Antibody Fv variants against an Agarivorans lipocalin-domain protein

The target was the lipocalin/cytosolic fatty-acid binding domain-containing protein from Agarivorans.

Target sequence: MGVASSSATQLQCLGTEPFWGLDVEGGVIQYSDIDDNITMFELKEKLASINHTNRWIIQGADSKEGKITISLSKTEQCSDDMSDFAYEYDVTFAMGENAYSGCCNRIKN

Starting Fv: VH: QVQLVQSGAEVKKPGASVKVSCKAFGYNFLLNLIHWVRQAPGQGLEWVGWIIPRQGVTNYAQKFQGRVTMTRDTSISTAYMELSRLRSDDTAVYYCARFNFKYGELKIWGQGTMVTVSS VL: DIQMTQSPSSVSASVGDRVTIACRASESIGNSLNWYQQRPGKAPQLLIYAADKLDSGVPSRFSGSGSGTDFTLTINSLQPEDFATYYCQQWVKGRSTFGGGTKLEIK

Modelled complex:
């Protein structure tokens, strides 16, 4: 059946204007705002697009039935609008009554 | 207690390099940009650049491009600024500061590190 | 990078005076301008962000105004603790510049 991975991978995302963070690691999704307020979700599903190999939907839920829905695309050209760095992924997610967009990279722990 | 604590004063000769550290306490180091700003004796503030600790992404003032390198060690919540090929006009106090809001304001500052470059 | 011209470079004033400090950008920066106070031997402290918004804990005698290229910091009824150097700072497109500073001295 499956075996444990020999390396850990973390998806680290950010947005600017306003600044926020989103981390996906080990079955946990963590949202952080600029004021250090943390919202945690348990990862429920990661669905690959049927049509393309570079797009996914990640879904999570918290203990109060709050939901997060994340759309992730590997584009290798995402801009933070503050630098010339090209991030691996574009991200858009919905949480509460808001939508957020930004960039992500995979980080080896 | 939110604070930034910098490494101690340095005395260097022209042509050398210096690496200044900035350790963060009391907040999430990964969620805030760190800016570096310097001030020569009797002079004004000069922006050197910033780093995004989560990704290690940097942006440098044009004047320092090619001579400055900003890094971090996330395991100890510490940012670094290294300035190479030092000249006498690099003598200054070097500050790190935390970016808080989208307007680029710098609310939490380190105590400063004096770097003296003399022959 | 955007040039920030700050004037005057120094001003002498008495307790109770009203002081105005100007800052001009070489191109429009909208309202992306911050003001800092620096006392001798200390790191700068934020006073005003977004041109006219007071940071928490800053006395109401401080106010900021302006947009685009011309900005003003005003101190009403100067207090002894206000004798310091003041800097404006712009932040546009992920890059920053400071004004040259204004030293406020006791007359």
């Amino acid at each position: 059946m499956g075996v444990a991975s020999s390396s850990a991978t973390q998806l680290q995302c950010l947005g600017t204007e306003p600044f926020w963070g989103l981390d996906v690691e080990g079955g946990v999704i963590q949202y952080s705002d600029i004021d250090d307020n943390i919202t945690m979700f348990e990862l429920k599903e990661k669905l690959a697009s049927i049509n393309h190999t570079n797009r996914w939907i990640i879904q999570g839920a918290d203990s109060k039935e709050g939901k997060i829905t994340i759309s992730l695309s590997k584009t290798e050209q995402c801009s933070d609008d503050m630098s010339d760095f090209a991030y691996e992924y574009d991200v858009t997610f919905a949480m509460g009554e808001n939508a957020y967009s930004g960039c992500c990279n995979r980080i080896k722990n | 207690q939110v604070q930034l604590v910098q490494s101690g004063a340095e005395v260097k000769k022209p042509g050398a390099s210096v690496k200044v550290s900035c350790k963060a306490f009391g907040y999430n180091f990964l969620l805030n940009l760190i800016h570096w700003v310097r001030q020569a004796p009797g002079q004004g503030l000069e922006w050197v650049g910033w780093i995004i600790p989560r990704q290690g992404v940097t942006n440098y003032a044009q004047k320092f491009q090619g001579r400055v390198t900003m890094t971090r060690d996330t395991s100890i919540s510490t940012a670094y600024m290294e300035l190479s090929r030092l000249r006498s006009d690099d003598t200054a106090v070097y500050y790190c500061a935390r970016f808080n809001f989208k307007y680029g304001e710098l609310k939490i500052w380190g105590q400063g590190t004096m770097v003296t470059v003399s022959s | 990078d955007i040039q920030m011209t700050q004037s005057p470079s120094s001003v002498s004033a008495s307790v109770g005076d009203r002081v105005t400090i100007a800052c001009r950008a070489s191109e429009s920066i909208g309202n992306s301008l911050n003001w800092y106070q620096q006392r001798p031997g200390k790191a700068p402290q934020l006073l005003i962000y977004a041109a006219d918004k007071l940071d928490s804990g800053v006395p109401s005698r401080f106010s900021g105004s302006g947009s685009g290229t011309d900005f003003t910091l005003t101190i009403n009824s100067l207090q002894p603790e206000d004798f310091a150097t003041y800097y404006c700072q712009q932040w546009v497109k992920g890059r920053s510049t400071f004004g040259g500073g204004t030293k406020l001295e006791i007359k």

Every structure and every effect on binding described here was predicted by computer, and none was measured.

Trial 1 made the edit H:L31M in CDR-H1, and the predicted effect was positive. (H: and L: mark the binder's heavy and light chains, target residues have no prefix, and each chain is numbered sequentially.) The starting Fv could not be placed reliably on the target, so the leucine had no contacts to compare. In the variant, H:M31 lay against F19, W20, G21, S32 and D33, a patch made mostly of strand residues. Methionine is unbranched and flexible, and it probably followed this surface more easily than the forked leucine could. The variant became the incumbent, the best design so far and the base for further edits.

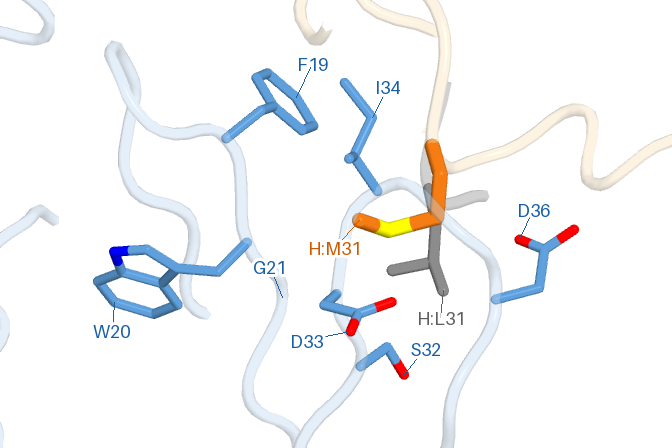
H:L31M beside target residues F19, W20, G21, S32 and D33, with the old side chain in gray, the new one in orange and the target's residues in blue. Only one of the repeated predictions is pictured each time, with dashes for its possible hydrogen bonds; the text counts only contacts that most of the models share.

Trial 2 tested H:Q55R in CDR-H2 and had a strongly negative predicted effect. The glutamine had formed a hydrogen bond to the backbone of Q12 while resting on L14 and Y87. With arginine there, the complex had no dependable arrangement. A long side chain ending in a bulky charged group may have been hard to accommodate beside the leucine and the aromatic ring. The incumbent was kept.

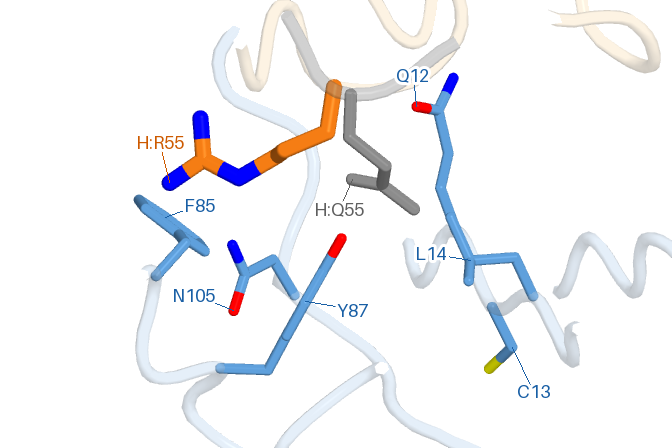
H:Q55R with target residues Q12, C13, L14, F85, Y87 and N105.

In trial 3, H:N28H in CDR-H1, the predicted effect was neutral. The asparagine had touched D36 and hydrogen-bonded to it. Histidine stayed against D36 and bonded to it through its own backbone, while elsewhere H:F101 lost contact with M82. One polar arrangement at D36 seemed about as good as the other, and the edit was not carried forward.

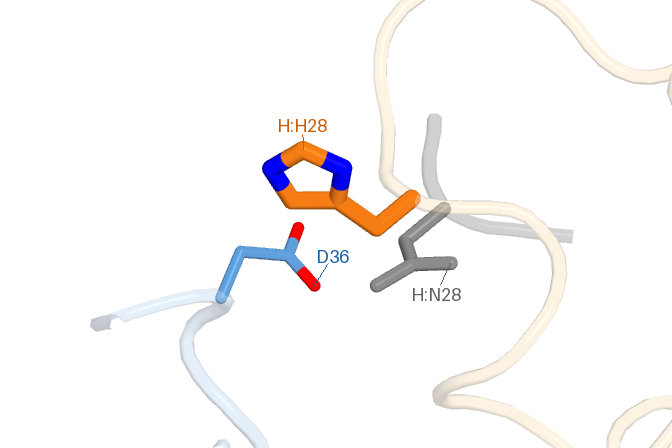
H:N28H next to target residue D36.

Trial 4 paired edits in CDR-H1 and CDR-H2, H:L30V/H:R54Y, with a negative predicted effect. H:L30 had only grazed F19, whereas H:R54 had formed a salt bridge with D23. The variant gave no trustworthy model of the complex. Tyrosine cannot supply a positive charge to an aspartate, which made the loss of the arginine the likelier cause, although neither edit was tested alone. Both were dropped.

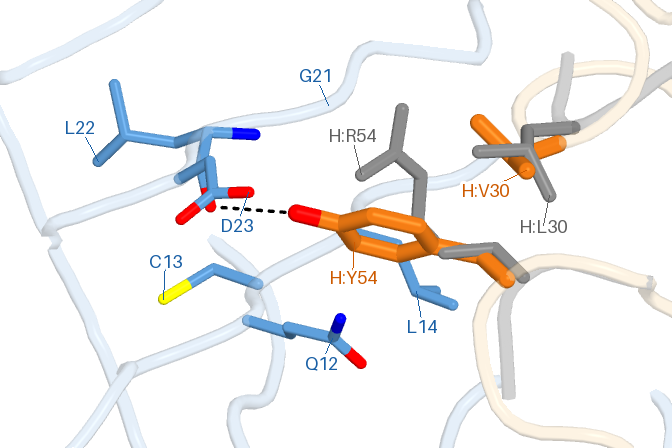
H:L30V/H:R54Y with target residues Q12, C13, L14, G21, L22 and D23.

Trial 5 combined H:Q55T/H:G104K, and the predicted effect was positive. The shorter threonine gave up the hydrogen bond to the Q12 backbone but remained against L14 and Y87. In CDR-H3, the glycine had made no lasting contact with the target, and the lysine that replaced it reached E17 to form a salt bridge. An added positive charge plausibly suited this acidic target, but the gain could not be assigned to either edit. The result did suggest that the bond to Q12 was dispensable. Both edits entered the incumbent.

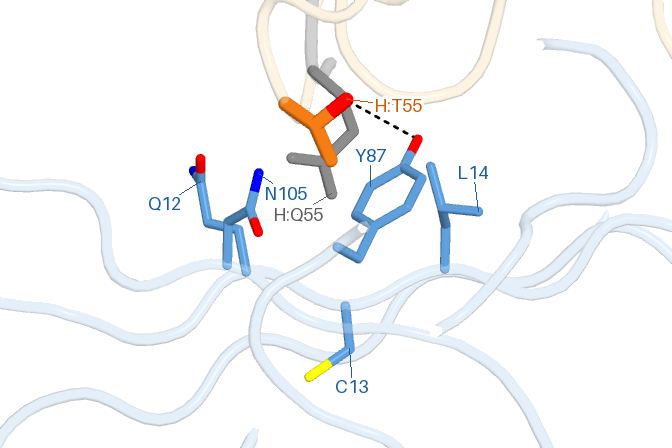
H:Q55T among target residues Q12, C13, L14, Y87 and N105.

For trial 6, H:W50L in CDR-H2, the predicted effect was large and negative. The tryptophan had lain against M82 and S83 in a target loop, and without it the Fv no longer settled convincingly on the target. Leucine is also hydrophobic but offers much less surface than an indole ring, so the loop appeared to need the broad, flat support of the larger residue. H:W50 stayed.

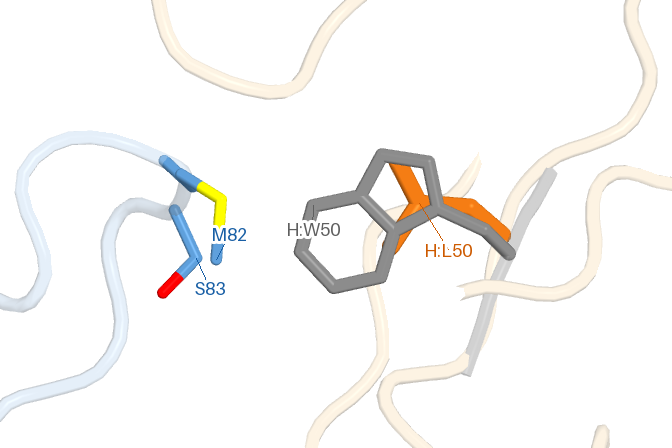
H:W50L beside target residues M82 and S83.

Trial 7 introduced H:L33I/L:K93T, in CDR-H1 and CDR-L3, and its predicted effect was strongly negative. Isoleucine touched M82 as the leucine had. On the light chain, the lysine had just brushed M82, and the threonine made similarly faint contact with D81 and M82. These small differences did not explain so large a drop. Branching closer to the backbone at H:33, or the loss of a positive charge near an acidic loop, might have mattered. The incumbent was unchanged.

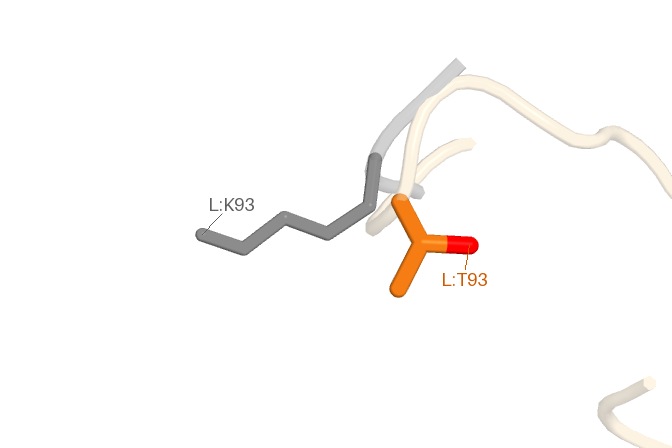
L:K93T, with no target residue near enough to be drawn.

Trial 8 made H:N59E in CDR-H2, for an essentially neutral predicted effect. The asparagine had hydrogen-bonded to the backbone of M82. Glutamate instead leaned on S83 and bonded to the backbone of D84, which also brought its negative charge close to that of D84. The new contacts may have roughly offset the lost bond and the repulsion. The incumbent retained asparagine.

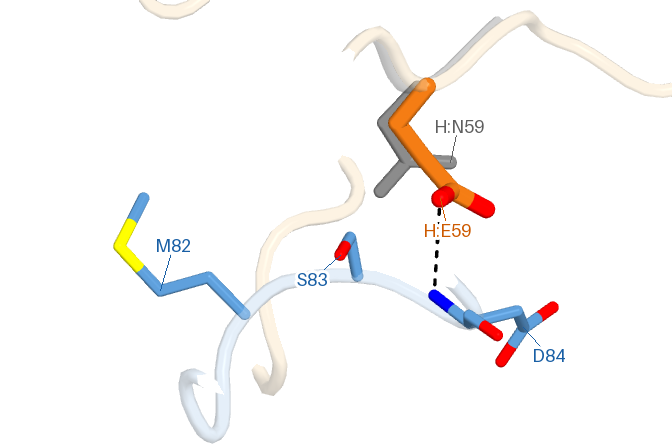
H:N59E alongside target residues M82, S83 and D84.

Trial 9 tested H:T55M, and the predicted effect was strongly positive. Threonine had reached only L14 and Y87, and methionine kept these contacts while extending to Q12 and N105. Its neighbour H:R54 also gained hydrogen bonds to the backbones of C13 and L22. As a lone edit, this one could take the credit. The site seemed to favor a long, flexible, nonpolar side chain: glutamine had similar length but a polar tip, threonine was short, and arginine was larger and charged. H:M55 was carried forward.

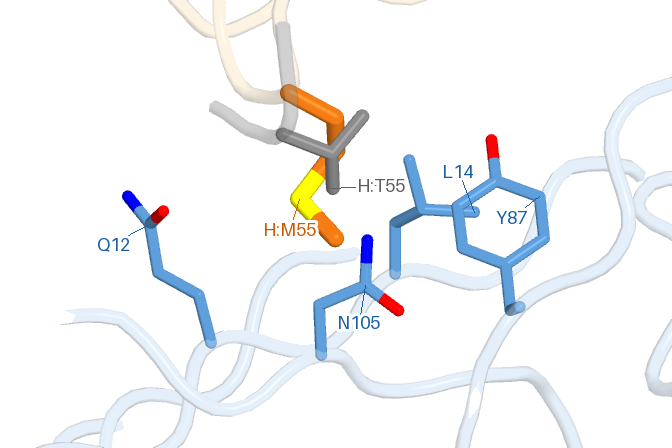
H:T55M among target residues Q12, L14, Y87 and N105.

With H:M31Y in trial 10 came a strongly negative predicted effect. The methionine had covered F19, W20, S32 and D33. Tyrosine kept only S32 from that patch and formed a hydrogen bond to Q30. Losses spread beyond the edit, as H:N28 gave up its bond to D36, H:R54 its contact with G21, and H:M55 its contact with N105. The rigid ring probably did not fit where methionine had lain and so disturbed both CDR-H1 and CDR-H2. The edit was discarded.

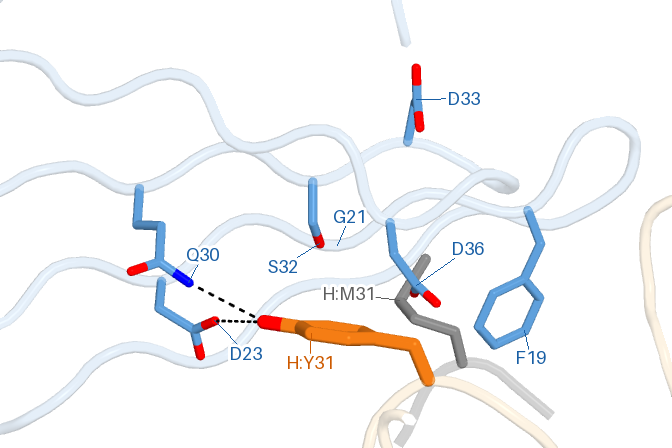
H:M31Y with nearby target residues including F19, Q30, S32, D33 and D36.

Trial 11 shortened side chains in CDR-H1 with H:N28S/H:L33G, and the predicted effect was negative. Serine still touched D36 but lacked the hydrogen bond, and glycine lost the light contact that H:L33 had with M82 in this incumbent. Elsewhere, H:I52 met F19, H:N59 bonded to the D84 backbone and L:R95 formed a salt bridge with D84. At the same time H:W50 left S83, and H:K102 lost its salt bridge with D35. Removing the leucine may have left a gap that let the surrounding loops shift, though the trial did not separate the edits. Neither was kept.

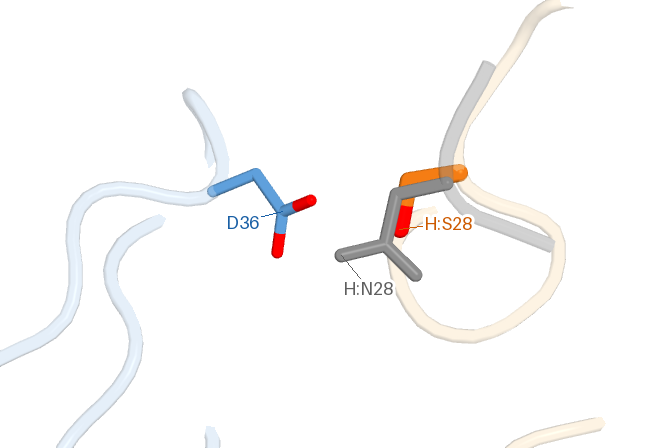
H:N28S next to target residue D36.

Trial 12 changed CDR-H2 and CDR-L3 together, H:I52M/L:G94F, with a positive predicted effect. The isoleucine had only skimmed L14, D80 and Y87, whereas methionine sat firmly against L14, F19 and M82. The glycine had scarcely reached M82, and phenylalanine lay against both M82 and E17. H:L33 also closed on M82, while H:K104 lost its salt bridge with E17. Fuller nonpolar enclosure of M82 probably outweighed that loss, but the share of each edit remained unknown. The pair joined the incumbent.

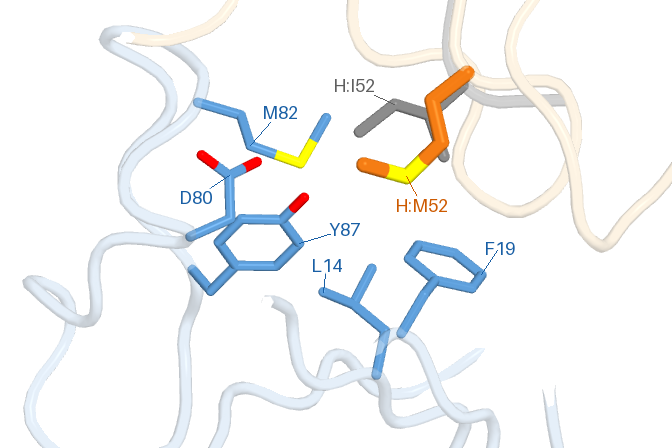
H:I52M among target residues L14, F19, D80, M82 and Y87.

In trial 13, H:N28A had a neutral predicted effect. Alanine stayed in touch with D36 without the asparagine's hydrogen bond, and H:M31 picked up a contact with D36. Along with the histidine in trial 3, this suggested that the side chain at H:28 contributed little. It also pointed to H:L33G as the more likely source of the decline in trial 11. The incumbent stood.

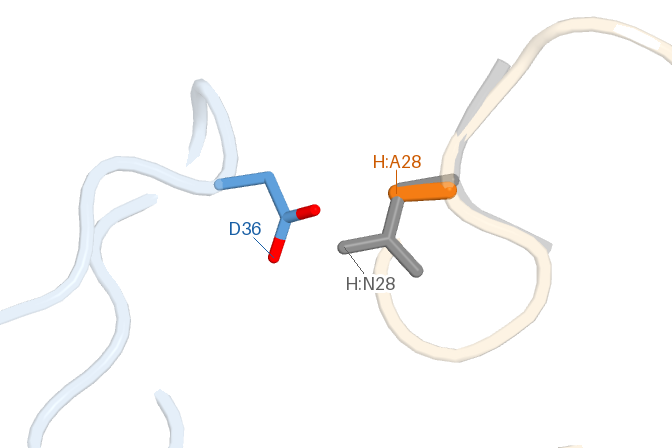
H:N28A next to target residue D36.

Trial 14 made H:F101W in CDR-H3, and the predicted effect was negative. Both aromatic residues contacted F19, I34 and M82, so the larger ring found no additional partner, and the adjacent H:K102 lost its contact with I34. Phenylalanine seemed to fill this hydrophobic space already, and tryptophan may have crowded it enough to displace its neighbour. H:F101 was retained.

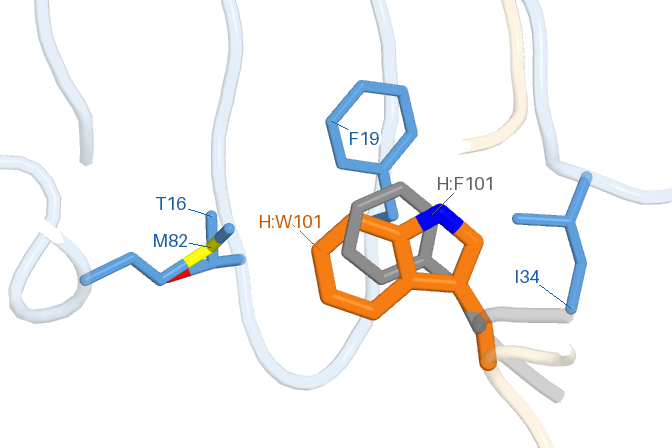
H:F101W with target residues T16, F19, I34 and M82.

Trial 15 tested H:M31K/H:L33V in CDR-H1, which gave a large negative predicted effect. Lysine traded the methionine's close fit over F19, W20, S32 and D33 for a hydrogen bond to S32 and a salt bridge with D36, against which it now rested. The smaller valine made only glancing contact with M82, where leucine had sat closely. H:M52 also came away from M82, and H:R54 lost both its contact with G21 and its bond to the L22 backbone. The new polar interactions apparently could not make up for the lost packing, though either edit or both could have been responsible. They were not adopted.

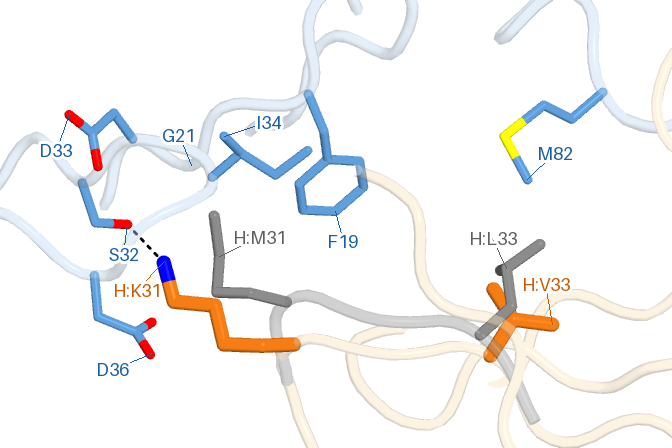
H:M31K/H:L33V with target residues including F19, S32, D33, D36 and M82.

The best design overall was the incumbent from trial 12, which differed from the start by H:L31M/H:I52M/H:Q55M/H:G104K/L:G94F. It ranked far above the starting Fv in the predictions, and its interface was modelled with confidence.

Final Fv: VH: QVQLVQSGAEVKKPGASVKVSCKAFGYNFLMNLIHWVRQAPGQGLEWVGWIMPRMGVTNYAQKFQGRVTMTRDTSISTAYMELSRLRSDDTAVYYCARFNFKYKELKIWGQGTMVTVSS VL: DIQMTQSPSSVSASVGDRVTIACRASESIGNSLNWYQQRPGKAPQLLIYAADKLDSGVPSRFSGSGSGTDFTLTINSLQPEDFATYYCQQWVKFRSTFGGGTKLEIK

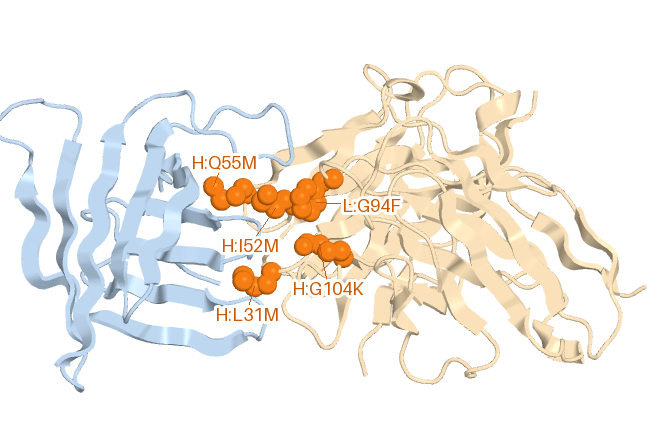
The whole final complex, with the target in pale blue, the binder in pale orange and the side chains that differ from the start as orange spheres.

Taken together, the predictions favored close nonpolar packing around the target's L14, F19, M82 and Y87, supplied mostly by the heavy chain. The clearest evidence, from lone edits, was for flexible methionine at H:31, over F19, W20, S32 and D33, and at H:55, against Q12, L14, Y87 and N105. Around M82, tryptophan was preferred to leucine at H:50 and phenylalanine to tryptophan at H:101, so size had to suit each position. H:M52 and L:F94 added to that enclosure but were favored only as a pair. H:L33 also met M82, and every variant that replaced it fared worse, though always with a second edit present. H:V57 rested on F85 and Y87 and was never varied.

Around this core, the favored model set basic side chains against target aspartates: H:R54 paired with D23 while bonding to the C13 and L22 backbones, and H:K102 paired with D35. H:K104 was carried along without keeping its salt bridge, and H:28 and H:59 tolerated the lone edits tried there. The predictions argued against arginine at H:55, a bulky ring at H:31, a smaller residue at H:50 and a larger one at H:101. With less certainty, because the edits came in pairs, they also argued against removing the charge at H:54, replacing the leucine at H:33, or giving up the packing at H:31 for a salt bridge.